Refining an antibody Fv against an ESAT-6-like protein

The starting design is an antibody Fv that lies along a helical surface of its target, an ESAT-6-like protein from Nocardiaceae.

Target sequence: MRCDPEQMHATATRISDLADEFWDDVETLRRDAESLMTAEWTGDASRTHAALWAEWVDSARQVAGALTEDAGLLHQAATEYRRTDDQNAGSISGTRLNMDF

Starting design: VH: DVQLQESGPSLVKPSQTLSLTCSVTGDSITSDYWSWIRKFPGNRLEYMGYVSPSGDTYYNPSLKSRISITRDTSKNQYYLDLNSVTTEDTATYYCANRTKLYWGQGTLVTVSA VL: DIVLTQSPATLSVTPGNSVSLSCRASQSVFILLHWYQQKSHESPRLLIKYSRELGSGIPSRFRGRGRGTRFRLSINSVETEDFGMYFCQQNLRNPPTFGGGTKLEIK

The predicted pose of the binder on its target:
């Protein structure tokens, strides 16, 4: 299946946009949860929720990392396919010139 | 307010184990990730590793099996052991929490014959 | 490992002027980039977290921006207490890594 570099770049950009949207939600939840936990909760229950929250934030970081890596790899792959297509286009152009004769 | 205080020997001989304690007040060590970070002469910083709220650990591959991070939740302390030190391990060692980004004051450890 | 390159290595400034410090990453760190200040014989002090969010108690003359591989820390109207070392740190990929620092000194 032949890859379209422009569609690959567009897909990579979409993945980056999803990472942004995801992290905006993470930040909103982080601020709300931290405000609630410091203002209203004390004792062992509060510490248990803080621990679970810290672990969730780290998991969210790993998701953001994976999305960012995937977008970067896809951009890199699109650049490599365009370079190969430029080489093939040069070869095809030479062939077409010969055939026009 | 969260306070972190490093303690341990300031001088360690080559091939020995460097052992440090971080005492935490104002927060529970089971409520966050707790890190060790060191600063070499010349201002280069290196992240060494952490212990998670559940007790799982992460270690920088550059330290391989030389590093161990443990904790004692009843004392609200966590520990660094760095085995087989050389003079290149001379640094200021910091404890820090990961999500609030507070650091201790640091302790200089010199590795010298 | 993600390499963070800070520039300039040293920045001399007259108090009252504004400055901008650069941090470049060898690959994208999204917005998980923090800035610290460290004065002689002190611990690092958090200035900016997540590229642009001010740390607690940090004056608004500090401002962070950037995304991906290029980040900047701006200090409007530098005050005498601002002199010292400034470090960037990425926390997207393990191991977290630090820049080499920029020394801000009085001109």
């Amino acid at each position: 299946m032949r890859c379209d570099p422009e569609q690959m770049h567009a897909t990579a950009t979409r993945i980056s946009d999803l990472a942004d949207e995801f992290w905006d939600d993470v930040e909103t939840l982080r601020r709300d949860a931290e405000s609630l936990m410091t203002a209203e909760w004390t004792g062992d229950a509060s510490r248990t929720h803080a621990a679970l929250w810290a672990e969730w934030v780290d998991s969210a970081r790993q998701v953001a990392g994976a999305l960012t890596e995937d977008a970067g790899l896809l951009h890199q792959a699109a650049t490599e396919y365009r370079r190969t297509d430029d080489q093939n286009a040069g070869s095809i152009s030479g062939t077409r010139l010969n055939m026009d004769f | 307010d969260v306070q972190l205080q490093e303690s341990g020997p300031s001088l360690v001989k080559p091939s020995q184990t460097l052992s440090l304690t971080c005492s935490v007040t104002g927060d529970s060590i089971t409520s966050d990730y707790w890190s060790w970070i060191r600063k070499f002469p010349g201002n280069r910083l290196e992240y060494m590793g952490y212990v998670s709220p559940s007790g799982d650990t992460y270690y920088n591959p550059s330290l391989k099996s030389r590093i161990s991070i443990t904790r004692d939740t009843s004392k609200n302390q966590y520990y660094l052991d760095l085995n087989s030190v050389t003079t290149e391990d001379t640094a200021t060692y910091y404890c820090a929490n990961r999500t609030k980004l507070y650091w201790g004051q640091g302790t200089l450890v010199t590795v010298s014959a | 490992d993600i390499v963070l390159t800070q520039s300039p290595a040293t920045l001399s400034v007259t108090p009252g002027n504004s400055v901008s410090l650069s941090c470049r990453a060898s690959q994208s760190v999204f917005i998980l980039l923090h800035w610290y200040q460290q004065k002689s014989h002190e611990s690092p002090r958090l200035l900016i977290k997540y590229s642009r969010e001010l740390g607690s108690g940090i004056p608004s003359r500090f401002r962070g921006r950037g995304r991906g591989t290029r980040f900047r820390l701006s200090i409007n109207s530098v005050e005498t207490e601002d002199f010292g070392m400034y470090f960037c740190q990425q926390n997207l990929r393990n191991p977290p890594t630090f820049g080499g620092g920029t020394k801000l000194e009085i001109k």

Antibody residues carry H: or L: for the heavy or light chain and are numbered sequentially along each; unprefixed residues are the target's. The light chain surrounds Trp23 and reaches from Arg61 to Glu69, while the heavy chain covers Arg47 to Asp58. All structures and binding effects here are computed, not measured, and may be mistaken. Each mutant is built from, and compared with, the best design so far, called the incumbent.

1. H:Arg98 forms a salt bridge with Asp58, close to the like-charged Arg61, and L:Phe30 rests against Ala19, Asp20, Trp23 and Ala64. Is H:Arg98→Lys + L:Phe30→Leu harmful or helpful to the complex? Prediction: harmful. The mutant cannot be placed reliably, so its contacts offer no explanation and neither substitution can be singled out.

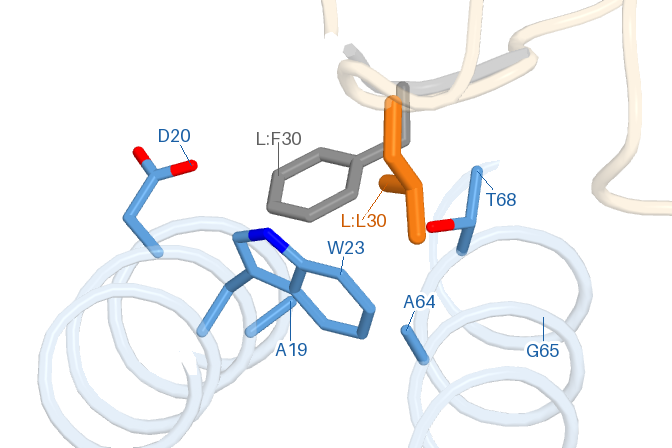
L:Phe30→Leu overlaid on the incumbent's pose, with the old side chain gray, the new one orange, and target residues including Asp20, Trp23 and Ala64 blue. The close-ups each come from a single predicted structure, whose polar contacts are dashed; only those that persist from model to model count as bonds in the text.

2. H:Pro53 sits against Ala51 and Glu55. H:Ser31, H:Asp32 and H:Thr99 graze Ala54, the serine also skimming Arg47, Ala50 and Ala51. Does the antibody bind better with H:Ser31→Asp + H:Asp32→Glu + H:Pro53→Val + H:Thr99→Val? Prediction: no, worse. No dependable pose emerges, leaving the cause open.

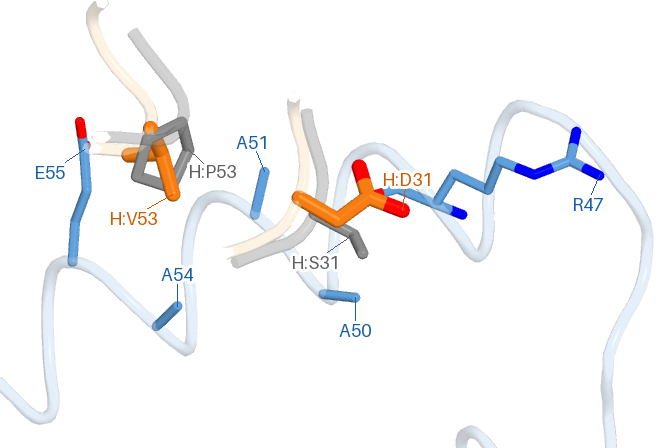
H:Ser31→Asp and H:Pro53→Val near Arg47, Ala51 and Glu55.

3. H:Pro53 meets Ala51 and Glu55, while L:Tyr50 lies against Trp23 and Arg30. Verdict on H:Pro53→Gly + L:Tyr50→Phe? Prediction: detrimental, so the starting design remains the incumbent. The new contacts are uncertain. Glycine may loosen CDR-H2, or the tyrosine hydroxyl may matter.

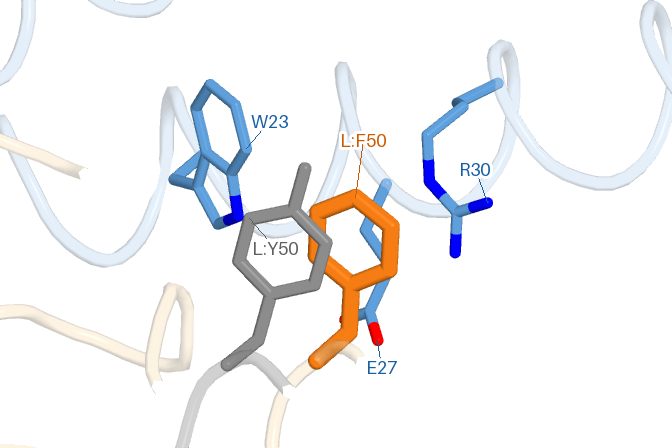
L:Tyr50→Phe beside Trp23, Glu27 and Arg30.

4. H:Asp32, in CDR-H1, only brushes Ala54. Is H:Asp32→Tyr harmful or helpful? Prediction: helpful, and the mutant becomes the incumbent. The tyrosine settles against Ala50, and neighbouring H:Ser31 gains hydrogen bonds to the backbone of Arg47 and Ala51. A ring probably suits this alanine-rich patch better than a carboxylate, which is costly to remove from water.

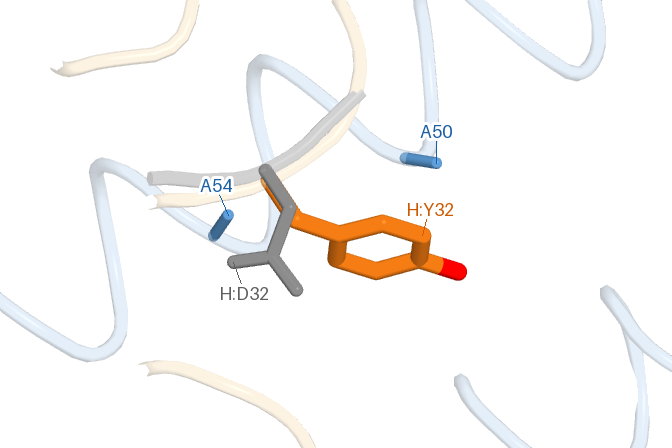
H:Asp32→Tyr with Ala50 and Ala54.

5. In CDR-L1, L:Ile31 and L:Leu32 both contact Trp23, and the leucine also meets Arg61. Does the antibody bind better with L:Ile31→Thr + L:Leu32→Phe? Prediction: yes, better, and both are carried forward. The threonine hydrogen-bonds to Trp23 and Glu27, while the phenylalanine keeps the leucine's partners. Elsewhere, H:Ser54 adds a hydrogen bond to Glu55, L:Lys49 pairs with Glu34, and L:Glu53 meets Arg31. The hydroxyl plausibly satisfies polar groups while the ring offers a broader face, but their shares cannot be separated.

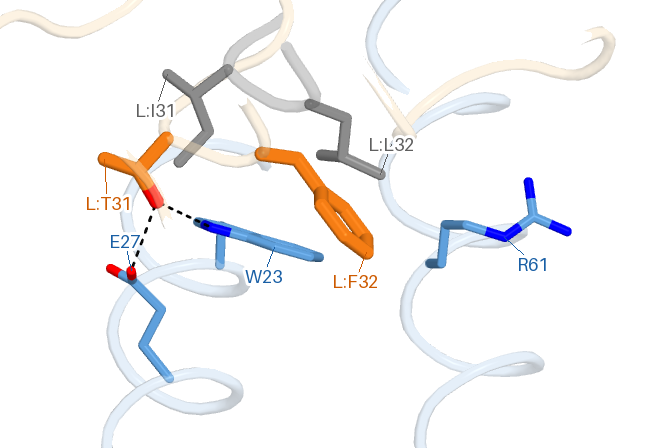
L:Ile31→Thr and L:Leu32→Phe among Trp23, Glu27 and Arg61.

6. L:Arg93, in CDR-L3, lies against Gly65 and forms a salt bridge with Glu69. Verdict on L:Arg93→Ile? Prediction: neutral, and the incumbent stays. Isoleucine still touches Glu69 without the charge pairing, suggesting that this salt bridge contributes little overall.

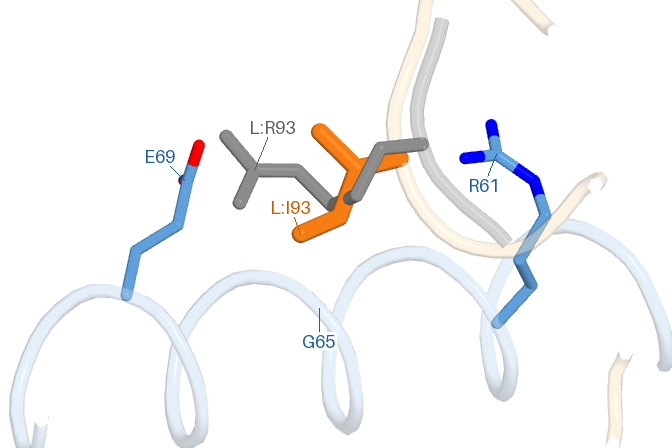
L:Arg93→Ile near Gly65 and Glu69.

7. H:Thr99, in CDR-H3, scarcely reaches Ala54. Is H:Thr99→Val harmful or helpful? Prediction: neither; it is roughly neutral and is not kept. Valine is similar in size and just as marginal, which may explain the indifference, although H:Ser31 loses its hydrogen bond to Arg47.

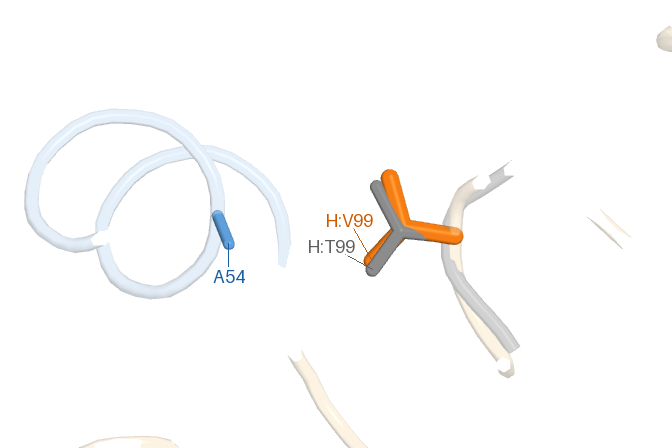
H:Thr99→Val beside Ala54.

8. H:Ser28 grazes Arg47, and H:Ser31 hydrogen-bonds to the backbone of Arg47 and Ala51. Does the antibody bind better with H:Ser28→Met + H:Ser31→Glu? Prediction: no, about the same, so neither is retained. Methionine remains peripheral, while glutamate exchanges the hydrogen bonds for a salt bridge with Arg47, apparently an even trade.

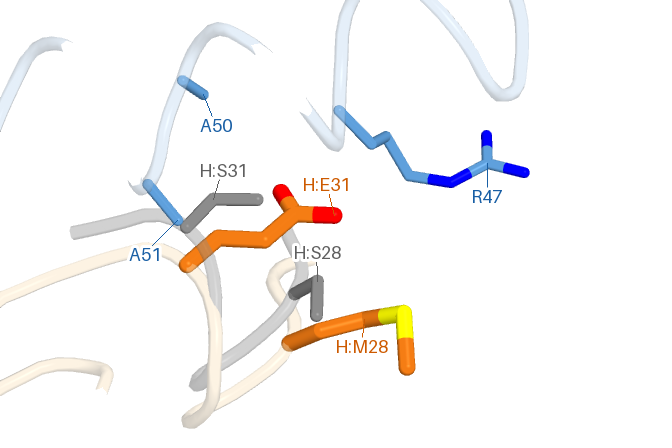
H:Ser28→Met and H:Ser31→Glu with Arg47, Ala50 and Ala51.

9. L:Phe30 covers Ala19, Asp20, Trp23 and Ala64, and L:Asn91 skims Arg61. Verdict on L:Phe30→Ile + L:Asn91→Thr? Prediction: beneficial, giving a new incumbent. Isoleucine keeps those partners except Ala64, and threonine still only skims Arg61. L:Leu92 gains contact with Ala64 and Thr68, while L:Thr31 sits less snugly against Glu27. The light-chain loops may seat better, through either substitution or both.

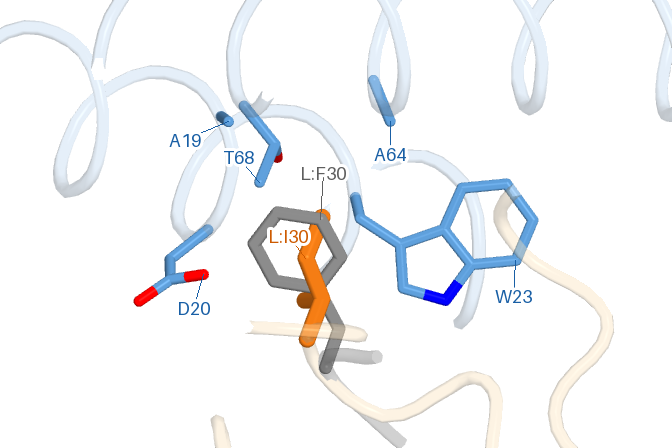
L:Phe30→Ile among Ala19, Asp20, Trp23 and Ala64.

10. L:Ile30 nestles against Ala19, Asp20 and Trp23. Is L:Ile30→Val harmful or helpful? Prediction: harmful, so isoleucine stays. Valine loses Ala19, and the salt bridge between L:Glu53 and Arg31 also disappears. One carbon smaller, valine seems too short to fill this spot.

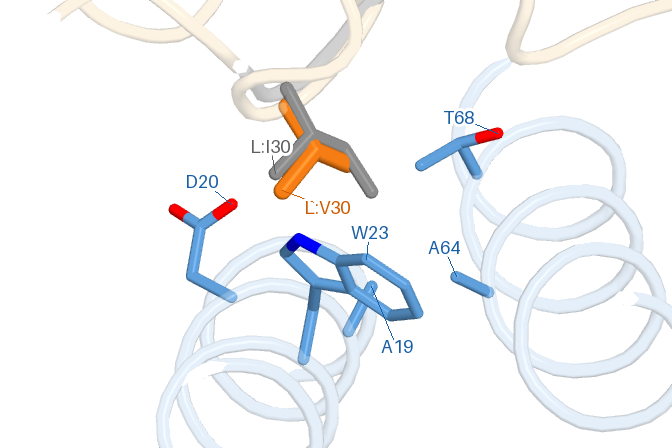
L:Ile30→Val near Ala19, Asp20 and Trp23.

11. L:Ile30 contacts Ala19, Asp20 and Trp23, while L:Phe32 lies against Trp23 and Arg61. Does the antibody bind better with L:Ile30→Val + L:Phe32→Tyr? Prediction: no, far worse. The pose is unreliable, but the drop exceeds that for valine alone, which implicates the tyrosine. Its hydroxyl may lack room or a partner.

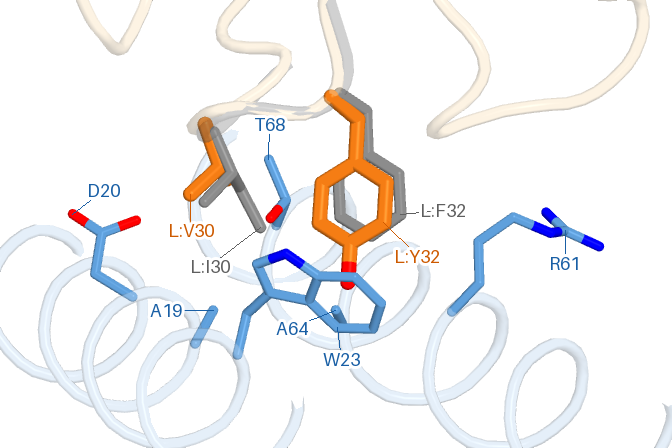
L:Ile30→Val and L:Phe32→Tyr overlaid on the incumbent's pose, with Ala19, Trp23 and Arg61.

12. H:Tyr33 spans Ala54, Glu55 and Asp58, and H:Arg98 pairs with Asp58. Verdict on H:Tyr33→Asn + H:Arg98→Lys? Prediction: detrimental. Lysine preserves the salt bridge, still close to Arg61, whereas asparagine merely brushes Ala54. Losing the ring's broad contact with the helix is the likelier cause.

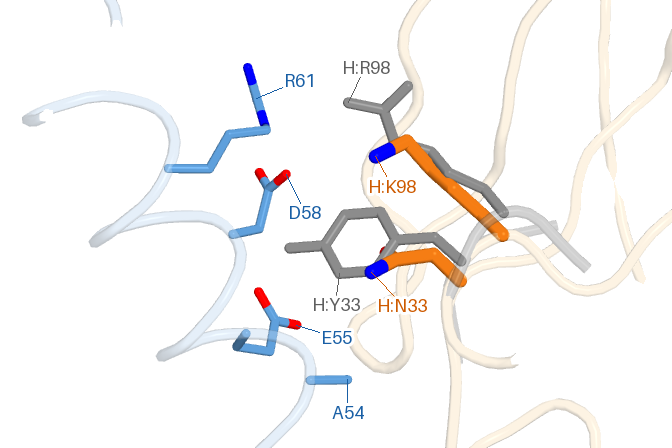
H:Tyr33→Asn and H:Arg98→Lys with Ala54, Glu55, Asp58 and Arg61.

13. H:Tyr33 rests on Ala54, Glu55 and Asp58, while L:Arg93 meets Gly65 and pairs with Glu69. Is H:Tyr33→Ser + L:Arg93→Asn harmful or helpful? Prediction: harmful. Serine makes no lasting contact, and asparagine just grazes Gly65. Since the Glu69 salt bridge appears dispensable in mutant 6, suspicion again falls on the missing ring.

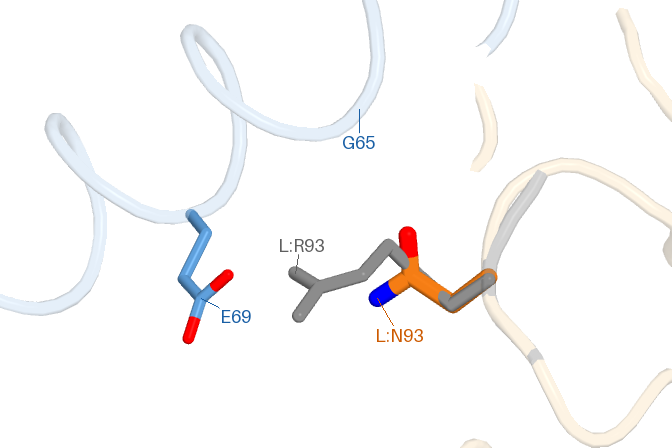
L:Arg93→Asn beside Gly65 and Glu69.

14. L:Ile30 and L:Phe32 both contact Trp23, L:Arg93 engages Gly65 and Glu69, and L:Asn94 skims Arg61. Does the antibody bind better with L:Ile30→Val + L:Phe32→Tyr + L:Arg93→Pro + L:Asn94→Ala? Prediction: no, far worse. Its placement is uncertain. The pair shared with mutant 11 could account for the loss, and the CDR-L3 substitutions do not rescue it.

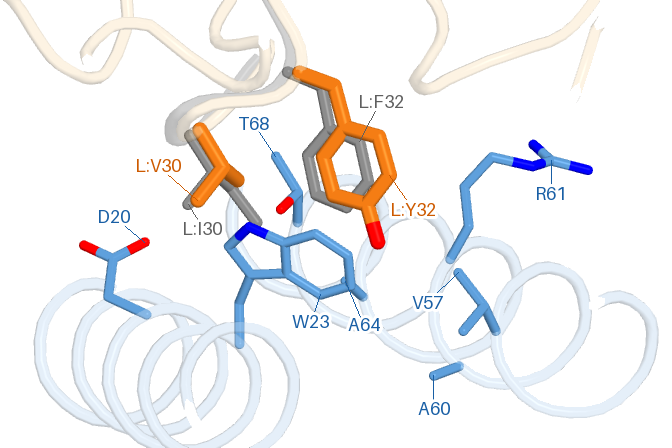
L:Ile30→Val and L:Phe32→Tyr near Asp20, Trp23, Arg61 and Ala64.

15. H:Arg98, in CDR-H3, bridges to Asp58 but sits near the positive Arg61. Verdict on H:Arg98→Leu? Prediction: neutral, leaving mutant 9 the incumbent. Leucine has no persistent target contact, and L:Arg93 gains a hydrogen bond to the Gly65 backbone. Relief from repulsion may offset the lost attraction.

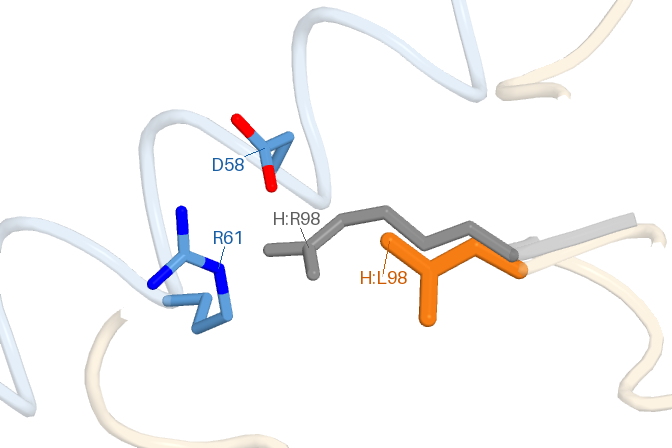
H:Arg98→Leu with Asp58 and Arg61.

16. H:Tyr33 covers Ala54, Glu55 and Asp58, H:Asp56 has no steady target partner, L:Thr91 grazes Arg61, and L:Arg93 engages Gly65 and Glu69. Is H:Tyr33→Phe + H:Asp56→Thr + L:Thr91→Gly + L:Arg93→Leu harmful or helpful? Prediction: helpful, and all four join the incumbent. Phenylalanine keeps the ring's contacts, threonine and glycine remain marginal, and leucine holds Gly65 while giving up Glu69. These contacts do not explain the gain, though removing an acid from the loop near Glu55 might contribute.

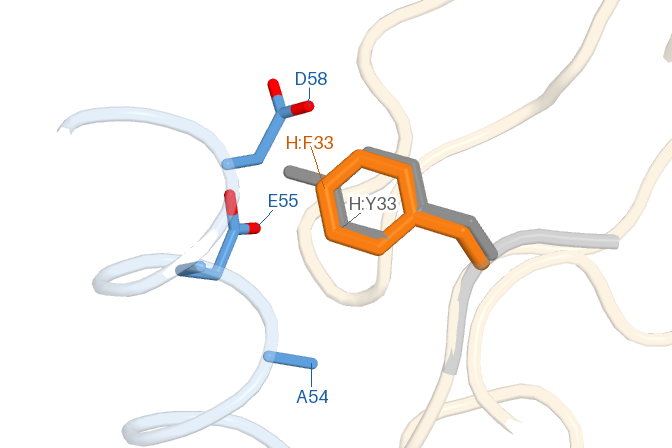
H:Tyr33→Phe beside Ala54, Glu55 and Asp58.

17. H:Pro53 lies against Ala51 and Glu55, and L:Thr31 hydrogen-bonds to Trp23 and Glu27. Does the antibody bind better with H:Pro53→Arg + L:Thr31→Ile? Prediction: no, far worse. Isoleucine touches the same residues, but its side chain cannot hydrogen-bond. Arginine adds contact with Leu52, yet H:Phe33 loses Ala54, and backbone hydrogen bonds linking H:Ser31 to Arg47 and H:Ser54 to Glu55 vanish. Disturbed heavy-chain loops and the missing hydroxyl may both contribute.

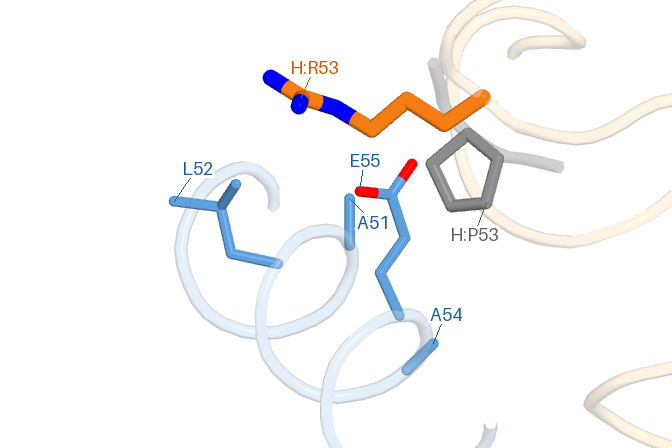
H:Pro53→Arg among Ala51, Leu52, Ala54 and Glu55.

The best design is mutant 16, predicted to bind far better than the start, with a confidently modelled interface. It carries H:Asp32→Tyr + H:Tyr33→Phe + H:Asp56→Thr + L:Phe30→Ile + L:Ile31→Thr + L:Leu32→Phe + L:Asn91→Gly + L:Arg93→Leu.

Final design: VH: DVQLQESGPSLVKPSQTLSLTCSVTGDSITSYFWSWIRKFPGNRLEYMGYVSPSGTTYYNPSLKSRISITRDTSKNQYYLDLNSVTTEDTATYYCANRTKLYWGQGTLVTVSA VL: DIVLTQSPATLSVTPGNSVSLSCRASQSVITFLHWYQQKSHESPRLLIKYSRELGSGIPSRFRGRGRGTRFRLSINSVETEDFGMYFCQQGLLNPPTFGGGTKLEIK

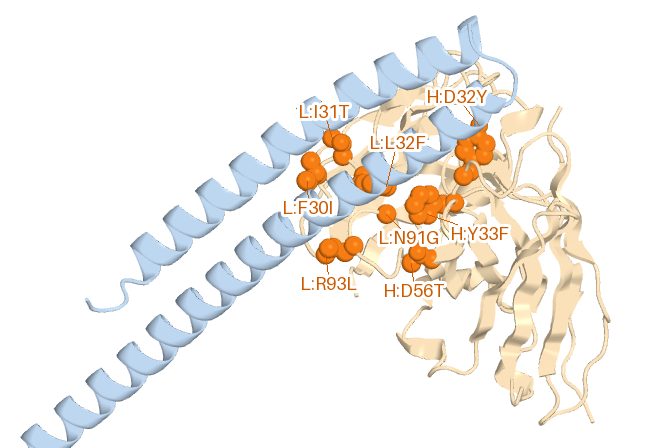
The final complex, with the target pale blue, the antibody pale orange, and side chains that differ from the start as orange spheres.

Against this target, the predictions favor a close fit around Trp23: a branched hydrophobe long enough to reach Ala19 at L:30, a small hydroxyl side chain for Trp23 and Glu27 at L:31, and phenylalanine against Trp23 and Arg61 at L:32. L:Tyr50 and L:Leu92 extend this surface, bordered by salt bridges from L:Lys49, L:Arg52, L:Glu53 and L:Arg67.

From Ala50 to Asp58, they favor aromatic rings at H:32 and H:33, with H:Pro53 retained and H:Ser31 and H:Ser54 supplying hydrogen bonds. Charge looks optional at L:93 and H:98, where aliphatic replacements are tolerated, and a new salt bridge to Arg47 brings no predicted net gain.

The predictions disfavor valine at L:30, especially alongside tyrosine at L:32. Small polar residues at H:33, replacement of H:Pro53 and isoleucine at L:31 also look best avoided, although that evidence comes only from combined substitutions.